Nanobody substitutions against a Pseudomonas putative quinol monooxygenase

The target, a putative quinol monooxygenase from Pseudomonas: MNSTHLTVIRAQSDCAERLGVRLHDLLAPARAQAGCLGFEIRQAADDPMAWWLSGTWGSPGAMQQYFAAPWLQRVLDQALAEGLIGSLACPEQAA

The starting nanobody: QVQLQESGGGLVQAGGSLRLSCAVSGSGLIIVNVDWYRQAPGKQRELVASLFFYYIRRYADSVKGRFTITRDNAKNTVYLQMNSLKPEDTAVYYCHAGVFRDGSEEGFGRYWGQGTQVTVSS

Predicted structure:
């Protein structure tokens, strides 16, 4: 059964565009990871500070590998070090 | 069924230390994030520490440098190490976890523990 997971990353003040540029570094490695069925990044139309990451994986194991991926950690650590991130959340989602 | 159980609270003198545990039980679980909240009597629940994606750690300014959040994947347990405790740290501490459940139609859910009391005497 395919698994979809949503993450909302909210930018610090005046950092929405820079955060978006940094997050887009995730597209290639996420889509290349074994078990990735799709990966999208979207800025919320009604809240430009909010960036949504949507990943679909073919197994729970592939999803867990994504959560632990060193390339994900590096991009997020860099965004945090640059002061771009205000908050991170995983909202509940329907299957 | 996903269940969270906090433990490790108690009475401690100012300057002392406690380690809280949040044990996550259930089968087929992937823990995505764990937050620690606290609520003092008559106050709103506030975020204290957050562990996101296994390695991203965030802390409220009031506890930075004193509290450390960690996880033990083998035990499905998340810890909050609390050092240099102050009377204003007195509260009920709750863990709140985002968990993906293998075989669930929703896949992802968020769950609260029951809370553990921490009392810091001066």
């Amino acid at each position: 059964m395919n698994s979809t997971h949503l993450t909302v990353i909210r930018a610090q003040s005046d950092c929405a565009e820079r955060l978006g540029v940094r997050l887009h570094d995730l597209l290639a490695p996420a889509r290349a990871q074994a078990g990735c069925l799709g990966f999208e990044i979207r800025q919320a139309a009604d809240d430009p500070m909010a960036w949504w990451l949507s990943g679909t994986w073919g197994s729970p194991g592939a999803m867990q590998q994504y959560f632990a991926a060193p390339w994900l950690q590096r991009v997020l650590d860099q965004a945090l070090a640059e002061g771009l991130i205000g908050s991170l959340a995983c909202p509940e989602q329907a299957a | 069924q996903v269940q969270l159980q906090e433990s490790g609270g108690g009475l401690v003198q100012a300057g002392g230390s406690l380690r809280l545990s949040c044990a996550v039980s259930g089968s087929g679980l992937i823990i995505v994030n764990v937050d620690w909240y606290r609520q003092a009597p008559g106050k709103q629940r506030e975020l204290v520490a957050s562990l996101f994606f296994y390695y991203i750690r965030r802390y409220a300014d009031s506890v930075k440098g004193r509290f450390t959040i960690t996880r033990d994947n083998a035990k499905n347990t998340v810890y909050l190490q609390m050092n240099s405790l102050k009377p204003e740290d007195t509260a009920v501490y709750y863990c709140h976890a985002g968990v993906f459940r293998d075989g669930s139609e929703e896949g992802f859910g968020r769950y609260w523990g029951q809370g553990t009391q921490v009392t810091v005497s001066s």

All structures and binding effects here are computed predictions, not measurements.

The first trial changes binder arginine 58 to tyrosine and phenylalanine 108 to tyrosine. Arg58 touches target Leu80 and hydrogen-bonds to the Gly86 backbone; Phe108 lies against target His5, Cys90 and Pro91. The variant is predicted to perform worse than the start, which remains the working design. The nanobody shifts, Tyr58 loses steady contact and Tyr108 keeps only His5, so either could be responsible.

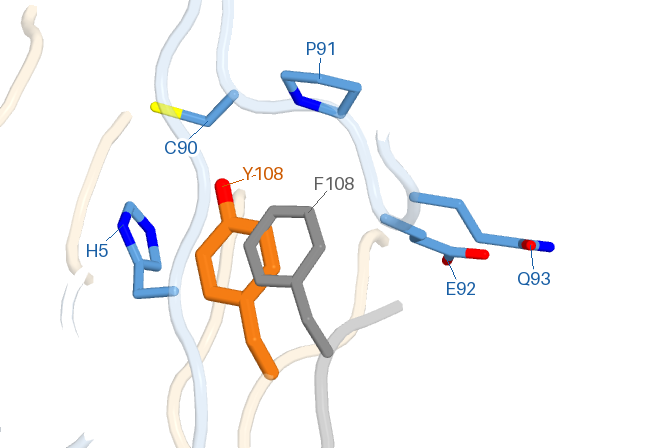
Phenylalanine 108 (old, gray) to tyrosine (new, orange), with target His5, Cys90 and Pro91 in blue. In every panel, a dashed line is a polar contact in that particular model; the text follows the consensus of the predictions, so the two can differ.

Next, tyrosine 54 goes to methionine and phenylalanine 100 to glycine. Tyr54 hydrogen-bonds to target Gln64 and rests on Phe67 and Ala68; Phe100 meets target Ser3 and Met63. Predicted binding is far weaker. No reliable pose emerges, perhaps because two packing rings disappear together.

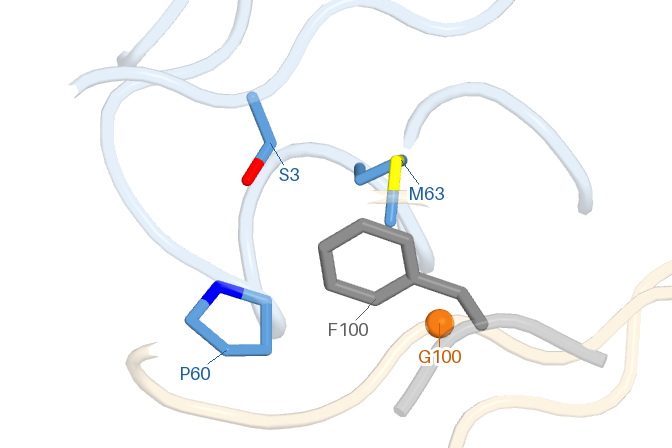
Phenylalanine 100 to glycine, near target Ser3, Pro60 and Met63.

Isoleucine 56 to asparagine accompanies phenylalanine 100 to arginine. Ile56 sits against target Leu76, Leu80 and Leu88. Computed affinity declines sharply, and the nanobody cannot be placed with confidence. Polar groups probably suit neither that leucine patch nor target Met63.

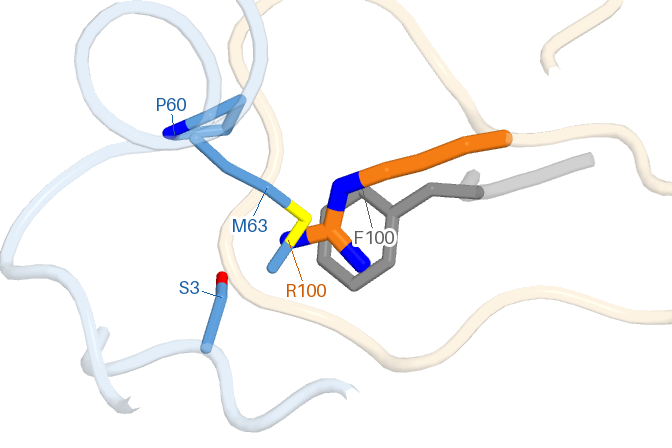
Phenylalanine 100 to arginine, overlaid on the earlier pose beside target Ser3, Pro60 and Met63.

Tyrosine 54 to tryptophan and phenylalanine 100 to threonine revisit the rings beside target Phe67 and Met63. Predicted affinity decreases steeply, leaving the pose uncertain. Tryptophan may be too bulky, or threonine too short.

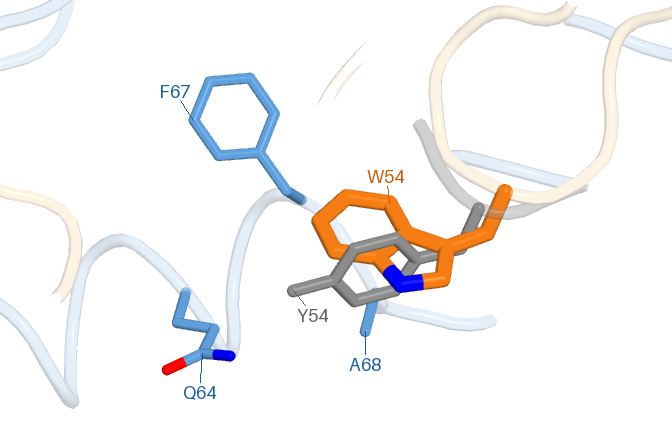
Tyrosine 54 to tryptophan, near target Gln64, Phe67 and Ala68.

Valine 32 to phenylalanine comes with tyrosine 55 to isoleucine. Val32 touches target His5 and Phe67; Tyr55 leans on target Gln73 and hydrogen-bonds to its backbone. The pair is predicted to be highly detrimental. Without a dependable pose, crowding at position 32 is only a guess.

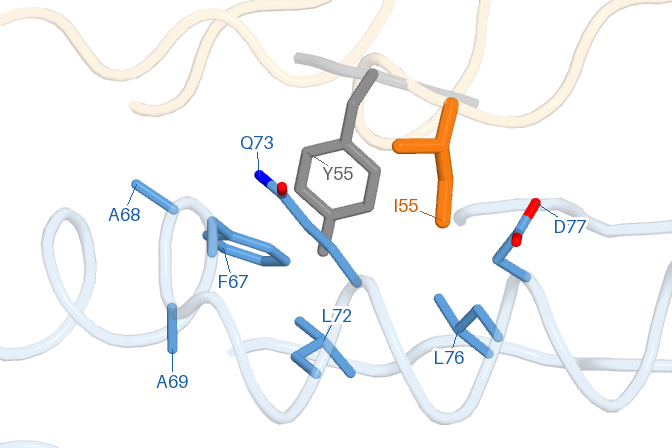
Tyrosine 55 to isoleucine, near target Leu72, Gln73 and Leu76.

Another trial takes asparagine 33 to aspartate and phenylalanine 53 to tryptophan. Asn33 grazes target Cys90, while Phe53 nestles among target Phe67, Leu72 and Leu76. The modelled variant performs far worse, with no convincing placement. The larger ring may not fit, or the new charge may be poorly accommodated.

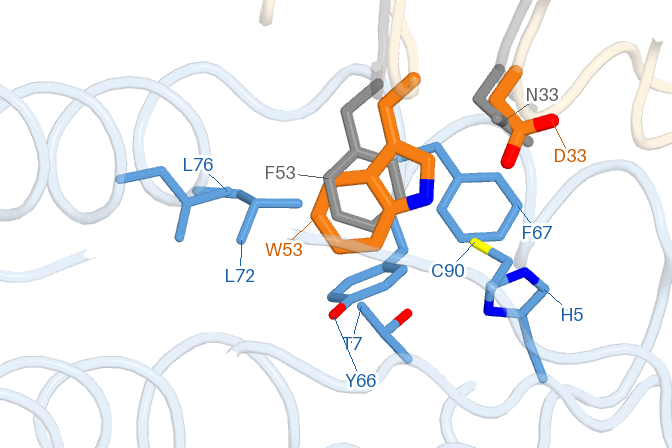
Phenylalanine 53 to tryptophan and asparagine 33 to aspartate, near target Phe67, Leu76 and Cys90.

Tyrosine 55 to serine, beside target Gln73, is paired with arginine 110 to asparagine. Arg110 hydrogen-bonds to the target's Cys90 backbone and touches Glu92. Predicted binding is stronger, and both substitutions enter the working design. Ser55 touches and hydrogen-bonds to Gln73, while the Asn110 backbone bonds to Glu92. Compact polar residues seem to suit these polar partners, though neither can be credited alone.

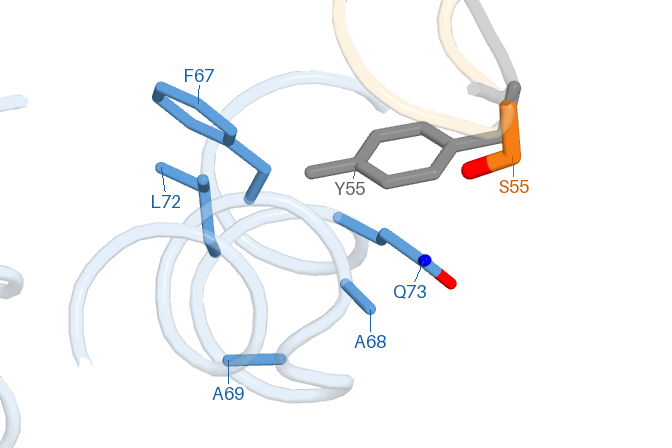
Tyrosine 55 to serine, near target Leu72 and Gln73.

Phenylalanine 53 to leucine and phenylalanine 108 to glycine follow. Phe53 occupies the patch around target Leu72, and Phe108 now spans target His5 and Cys90 through Glu92. Computed affinity declines greatly, and no pose is trustworthy. Lost aromatic packing is a plausible cause.

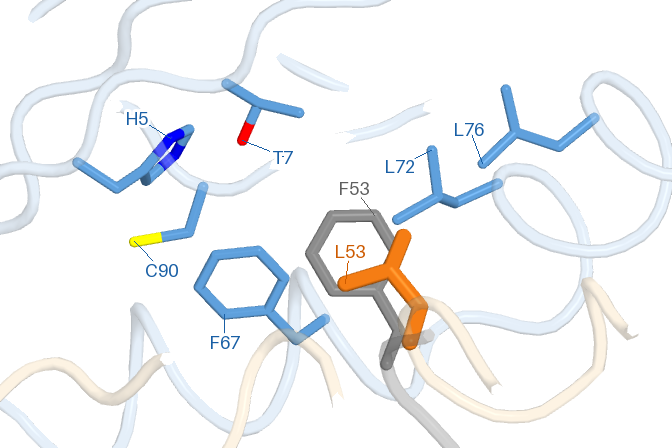
Phenylalanine 53 to leucine, near target Phe67, Leu72 and Leu76.

Valine 32 and isoleucine 56 each change to methionine. In the working design, Val32 touches target Phe67, and Ile56 meets target Gln73 and Leu76. Predicted affinity decreases sharply. Met32 adds target His5 and Met63, and Met56 reaches Leu80 and Leu88, but binder Tyr54 loses Phe67. The contacts do not readily explain so large a drop.

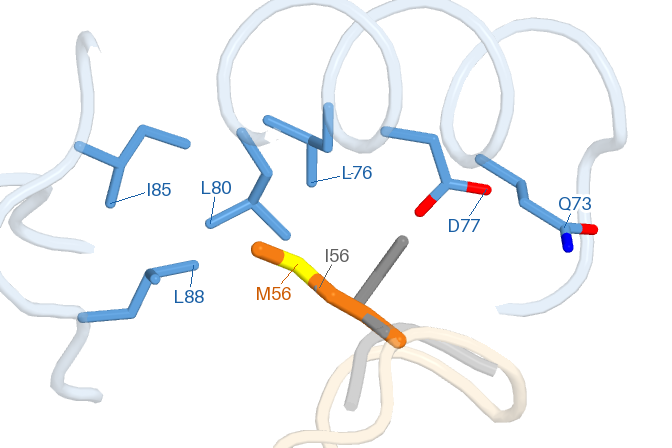
Isoleucine 56 to methionine, near target Leu76, Leu80 and Leu88.

Isoleucine 30 to arginine joins tyrosine 54 to proline. Ile30 covers target Pro60, Gln64 and Phe67, sharing the latter two with binder Tyr54. This is predicted to be very damaging, and the pose is unresolved. Arginine brings charge to a largely nonpolar surface, and proline may distort CDR2.

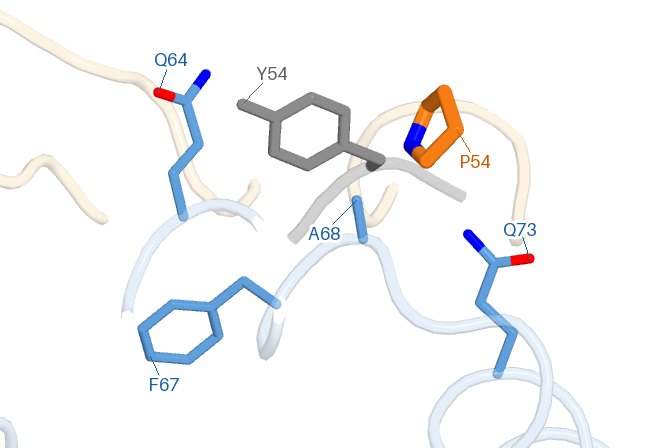
Tyrosine 54 to proline, near target Gln64, Phe67 and Ala68.

Tyrosine 54 to phenylalanine removes the hydroxyl near target Gln64, while glycine 109 to lysine replaces a residue skimming target Glu92. Predicted binding is on par with the working design, which is kept. Phe54 loses the hydrogen bond but retains target Phe67 and Ala68, and Lys109 only brushes Glu92 and Gln93. The ring probably matters more than its hydroxyl.

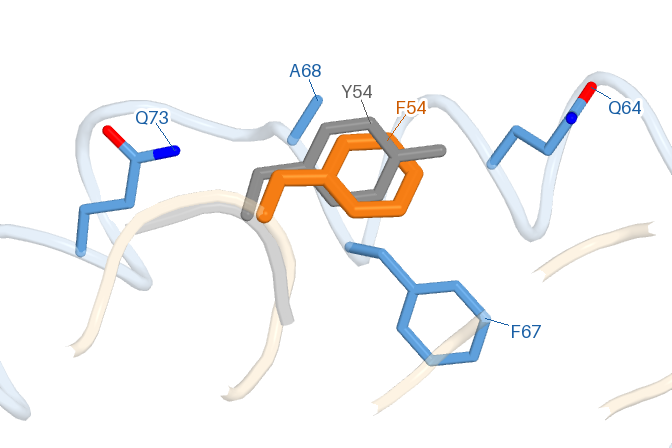
Tyrosine 54 to phenylalanine, near target Gln64, Phe67 and Ala68.

Serine 55 to methionine and phenylalanine 108 to glycine alter partners of target Gln73 and Pro91, respectively. Modelled binding is weaker. Met55 touches Gln73 without a hydrogen bond, Gly108 merely grazes target Gln93, and binder Asn110 loses its bond to Glu92. A pose survives here, hinting that Leu53 contributed to the earlier, larger loss with Gly108.

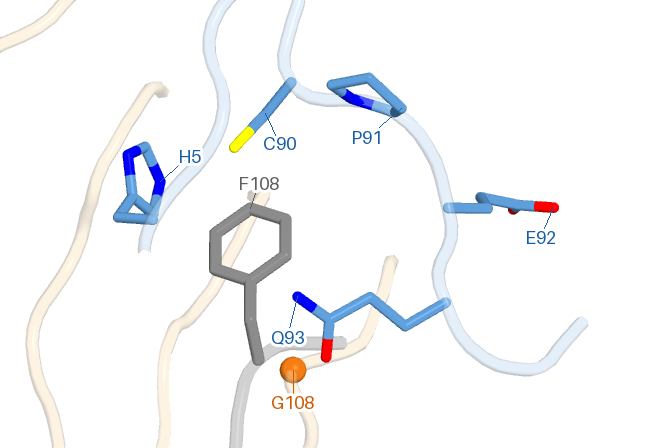
Phenylalanine 108 to glycine, near target His5, Pro91 and Gln93.

Next come phenylalanine 52 to asparagine and phenylalanine 100 to leucine. Phe52 lies along target Leu88, Ala89 and Cys90; Phe100 meets target Ser3, Pro60 and Met63. Expected affinity declines steeply, with no reliable pose. Asparagine probably covers that nonpolar stretch poorly, though the leucine may also cost packing.

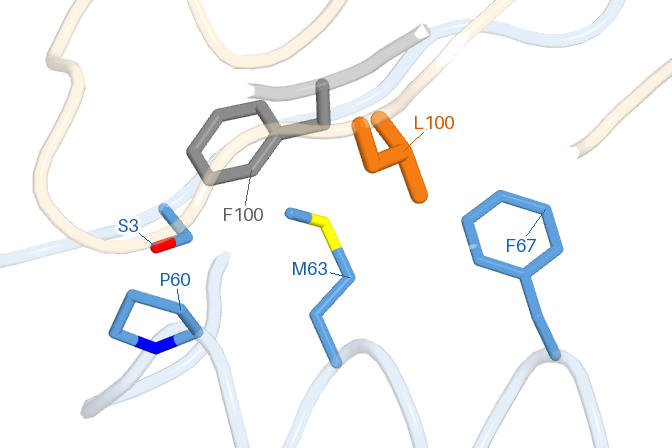
Phenylalanine 100 to leucine, near target Ser3, Pro60 and Met63.

Valine 32 to methionine, beside target Phe67, returns with arginine 58 to tyrosine. Arg58 currently touches target Leu80 and Leu88 and bonds to the Gly86 backbone. Predicted affinity decreases greatly. Tyr58 keeps the bond but loses both leucines, and Met32 adds target Met63. Both substitutions have appeared in other weakened variants, so either may fit poorly.

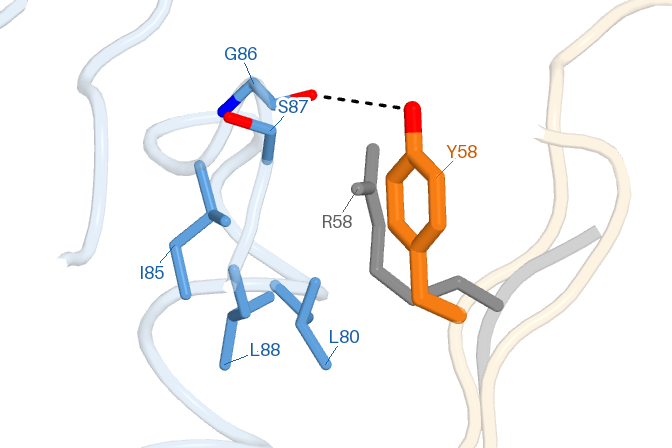
Arginine 58 to tyrosine, near target Leu80, Gly86 and Leu88.

Phenylalanine 52 to methionine and serine 55 to leucine change residues facing target Leu88 and Gln73, respectively. The pair is predicted to be strongly detrimental, leaving no credible pose. Losing a flat ring and a hydrogen-bonding hydroxyl together could explain it.

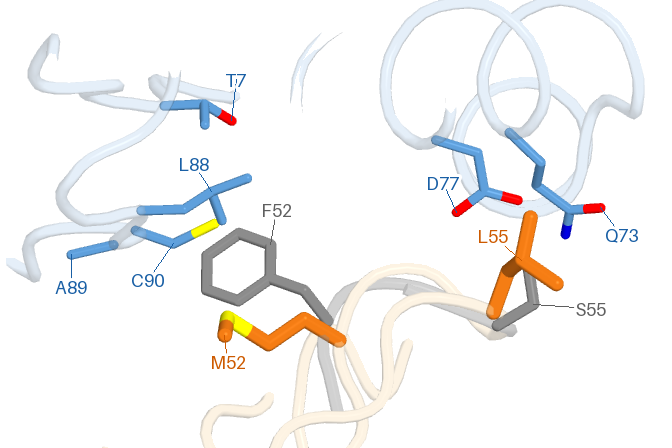
Phenylalanine 52 to methionine and serine 55 to leucine, near target Gln73, Leu88 and Cys90.

In CDR3, glycine 98 goes to asparagine and glycine 109 to alanine. Gly98 has no steady target contact, and Gly109 only skims target Glu92. The variant is predicted to perform better and becomes the working design. Asn98 lightly touches target Cys90 through Glu92, and Ala109 grazes Glu92. Elsewhere, binder Glu105 gains a backbone-to-backbone hydrogen bond with target Ala95, Val32 reaches target Cys90 and Phe53 reaches target His5, although binder Phe108 gives up Cys90 and Glu92. Replacing flexible glycines may help indirectly by steadying the loop.

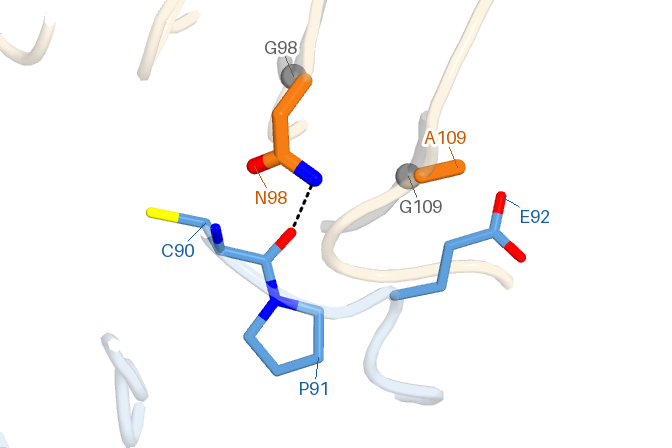
Glycine 98 to asparagine and glycine 109 to alanine, near target Cys90, Pro91 and Glu92.

Valine 32 to isoleucine is tried with phenylalanine 52 to leucine. Val32 now touches target His5, Phe67 and Cys90; Phe52 covers target Thr7 and Leu88 through Cys90. Predicted binding is far weaker. Ile32 keeps only Phe67, Leu52 makes no steady contact, and the bond to target Ala95 disappears. Hydrophobic character alone apparently cannot replace the original shapes.

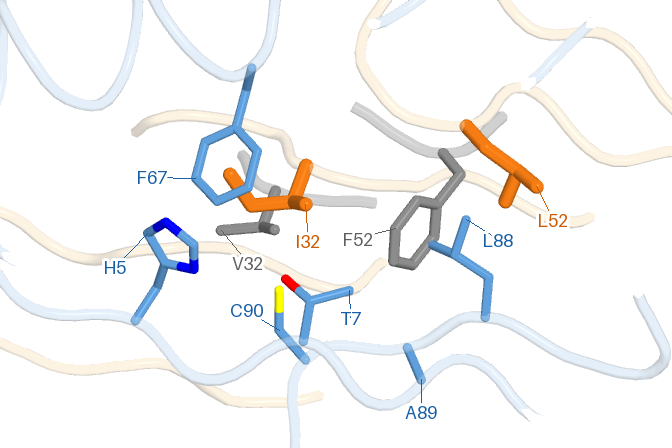
Valine 32 to isoleucine and phenylalanine 52 to leucine, near target His5, Phe67 and Leu88.

The best design overall carries tyrosine 55 to serine, glycine 98 to asparagine, glycine 109 to alanine and arginine 110 to asparagine, and is predicted to bind far better than the start.

Its sequence: QVQLQESGGGLVQAGGSLRLSCAVSGSGLIIVNVDWYRQAPGKQRELVASLFFYSIRRYADSVKGRFTITRDNAKNTVYLQMNSLKPEDTAVYYCHANVFRDGSEEGFANYWGQGTQVTVSS

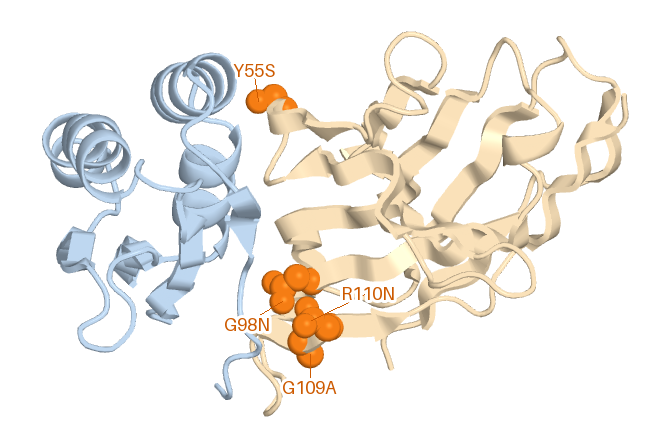
The final complex, with the target pale blue, the binder pale orange and the substituted side chains as orange spheres.

The predictions favor a binder that keeps its aromatic core: Phe52 along target Leu88 through Cys90, Phe53 among target Phe67, Leu72 and Leu76, tyrosine or phenylalanine at 54 over target Phe67 and Ala68, and Phe100 and Phe108 near target Met63 and His5. Around these, they favor binder Ile30 and Ile56 for nonpolar packing, a small valine at 32, and Arg58 reaching target Leu80 and the Gly86 backbone.

They also favor compact polar residues at binder positions 55 and 110, facing target Gln73 and Glu92, and asparagine and alanine in place of the glycines at 98 and 109. They disfavor enlarging position 32, removing core rings or expanding them to tryptophan, and putting charge against the nonpolar patches. Because every substitution was tried with a partner, each single-position preference remains an inference.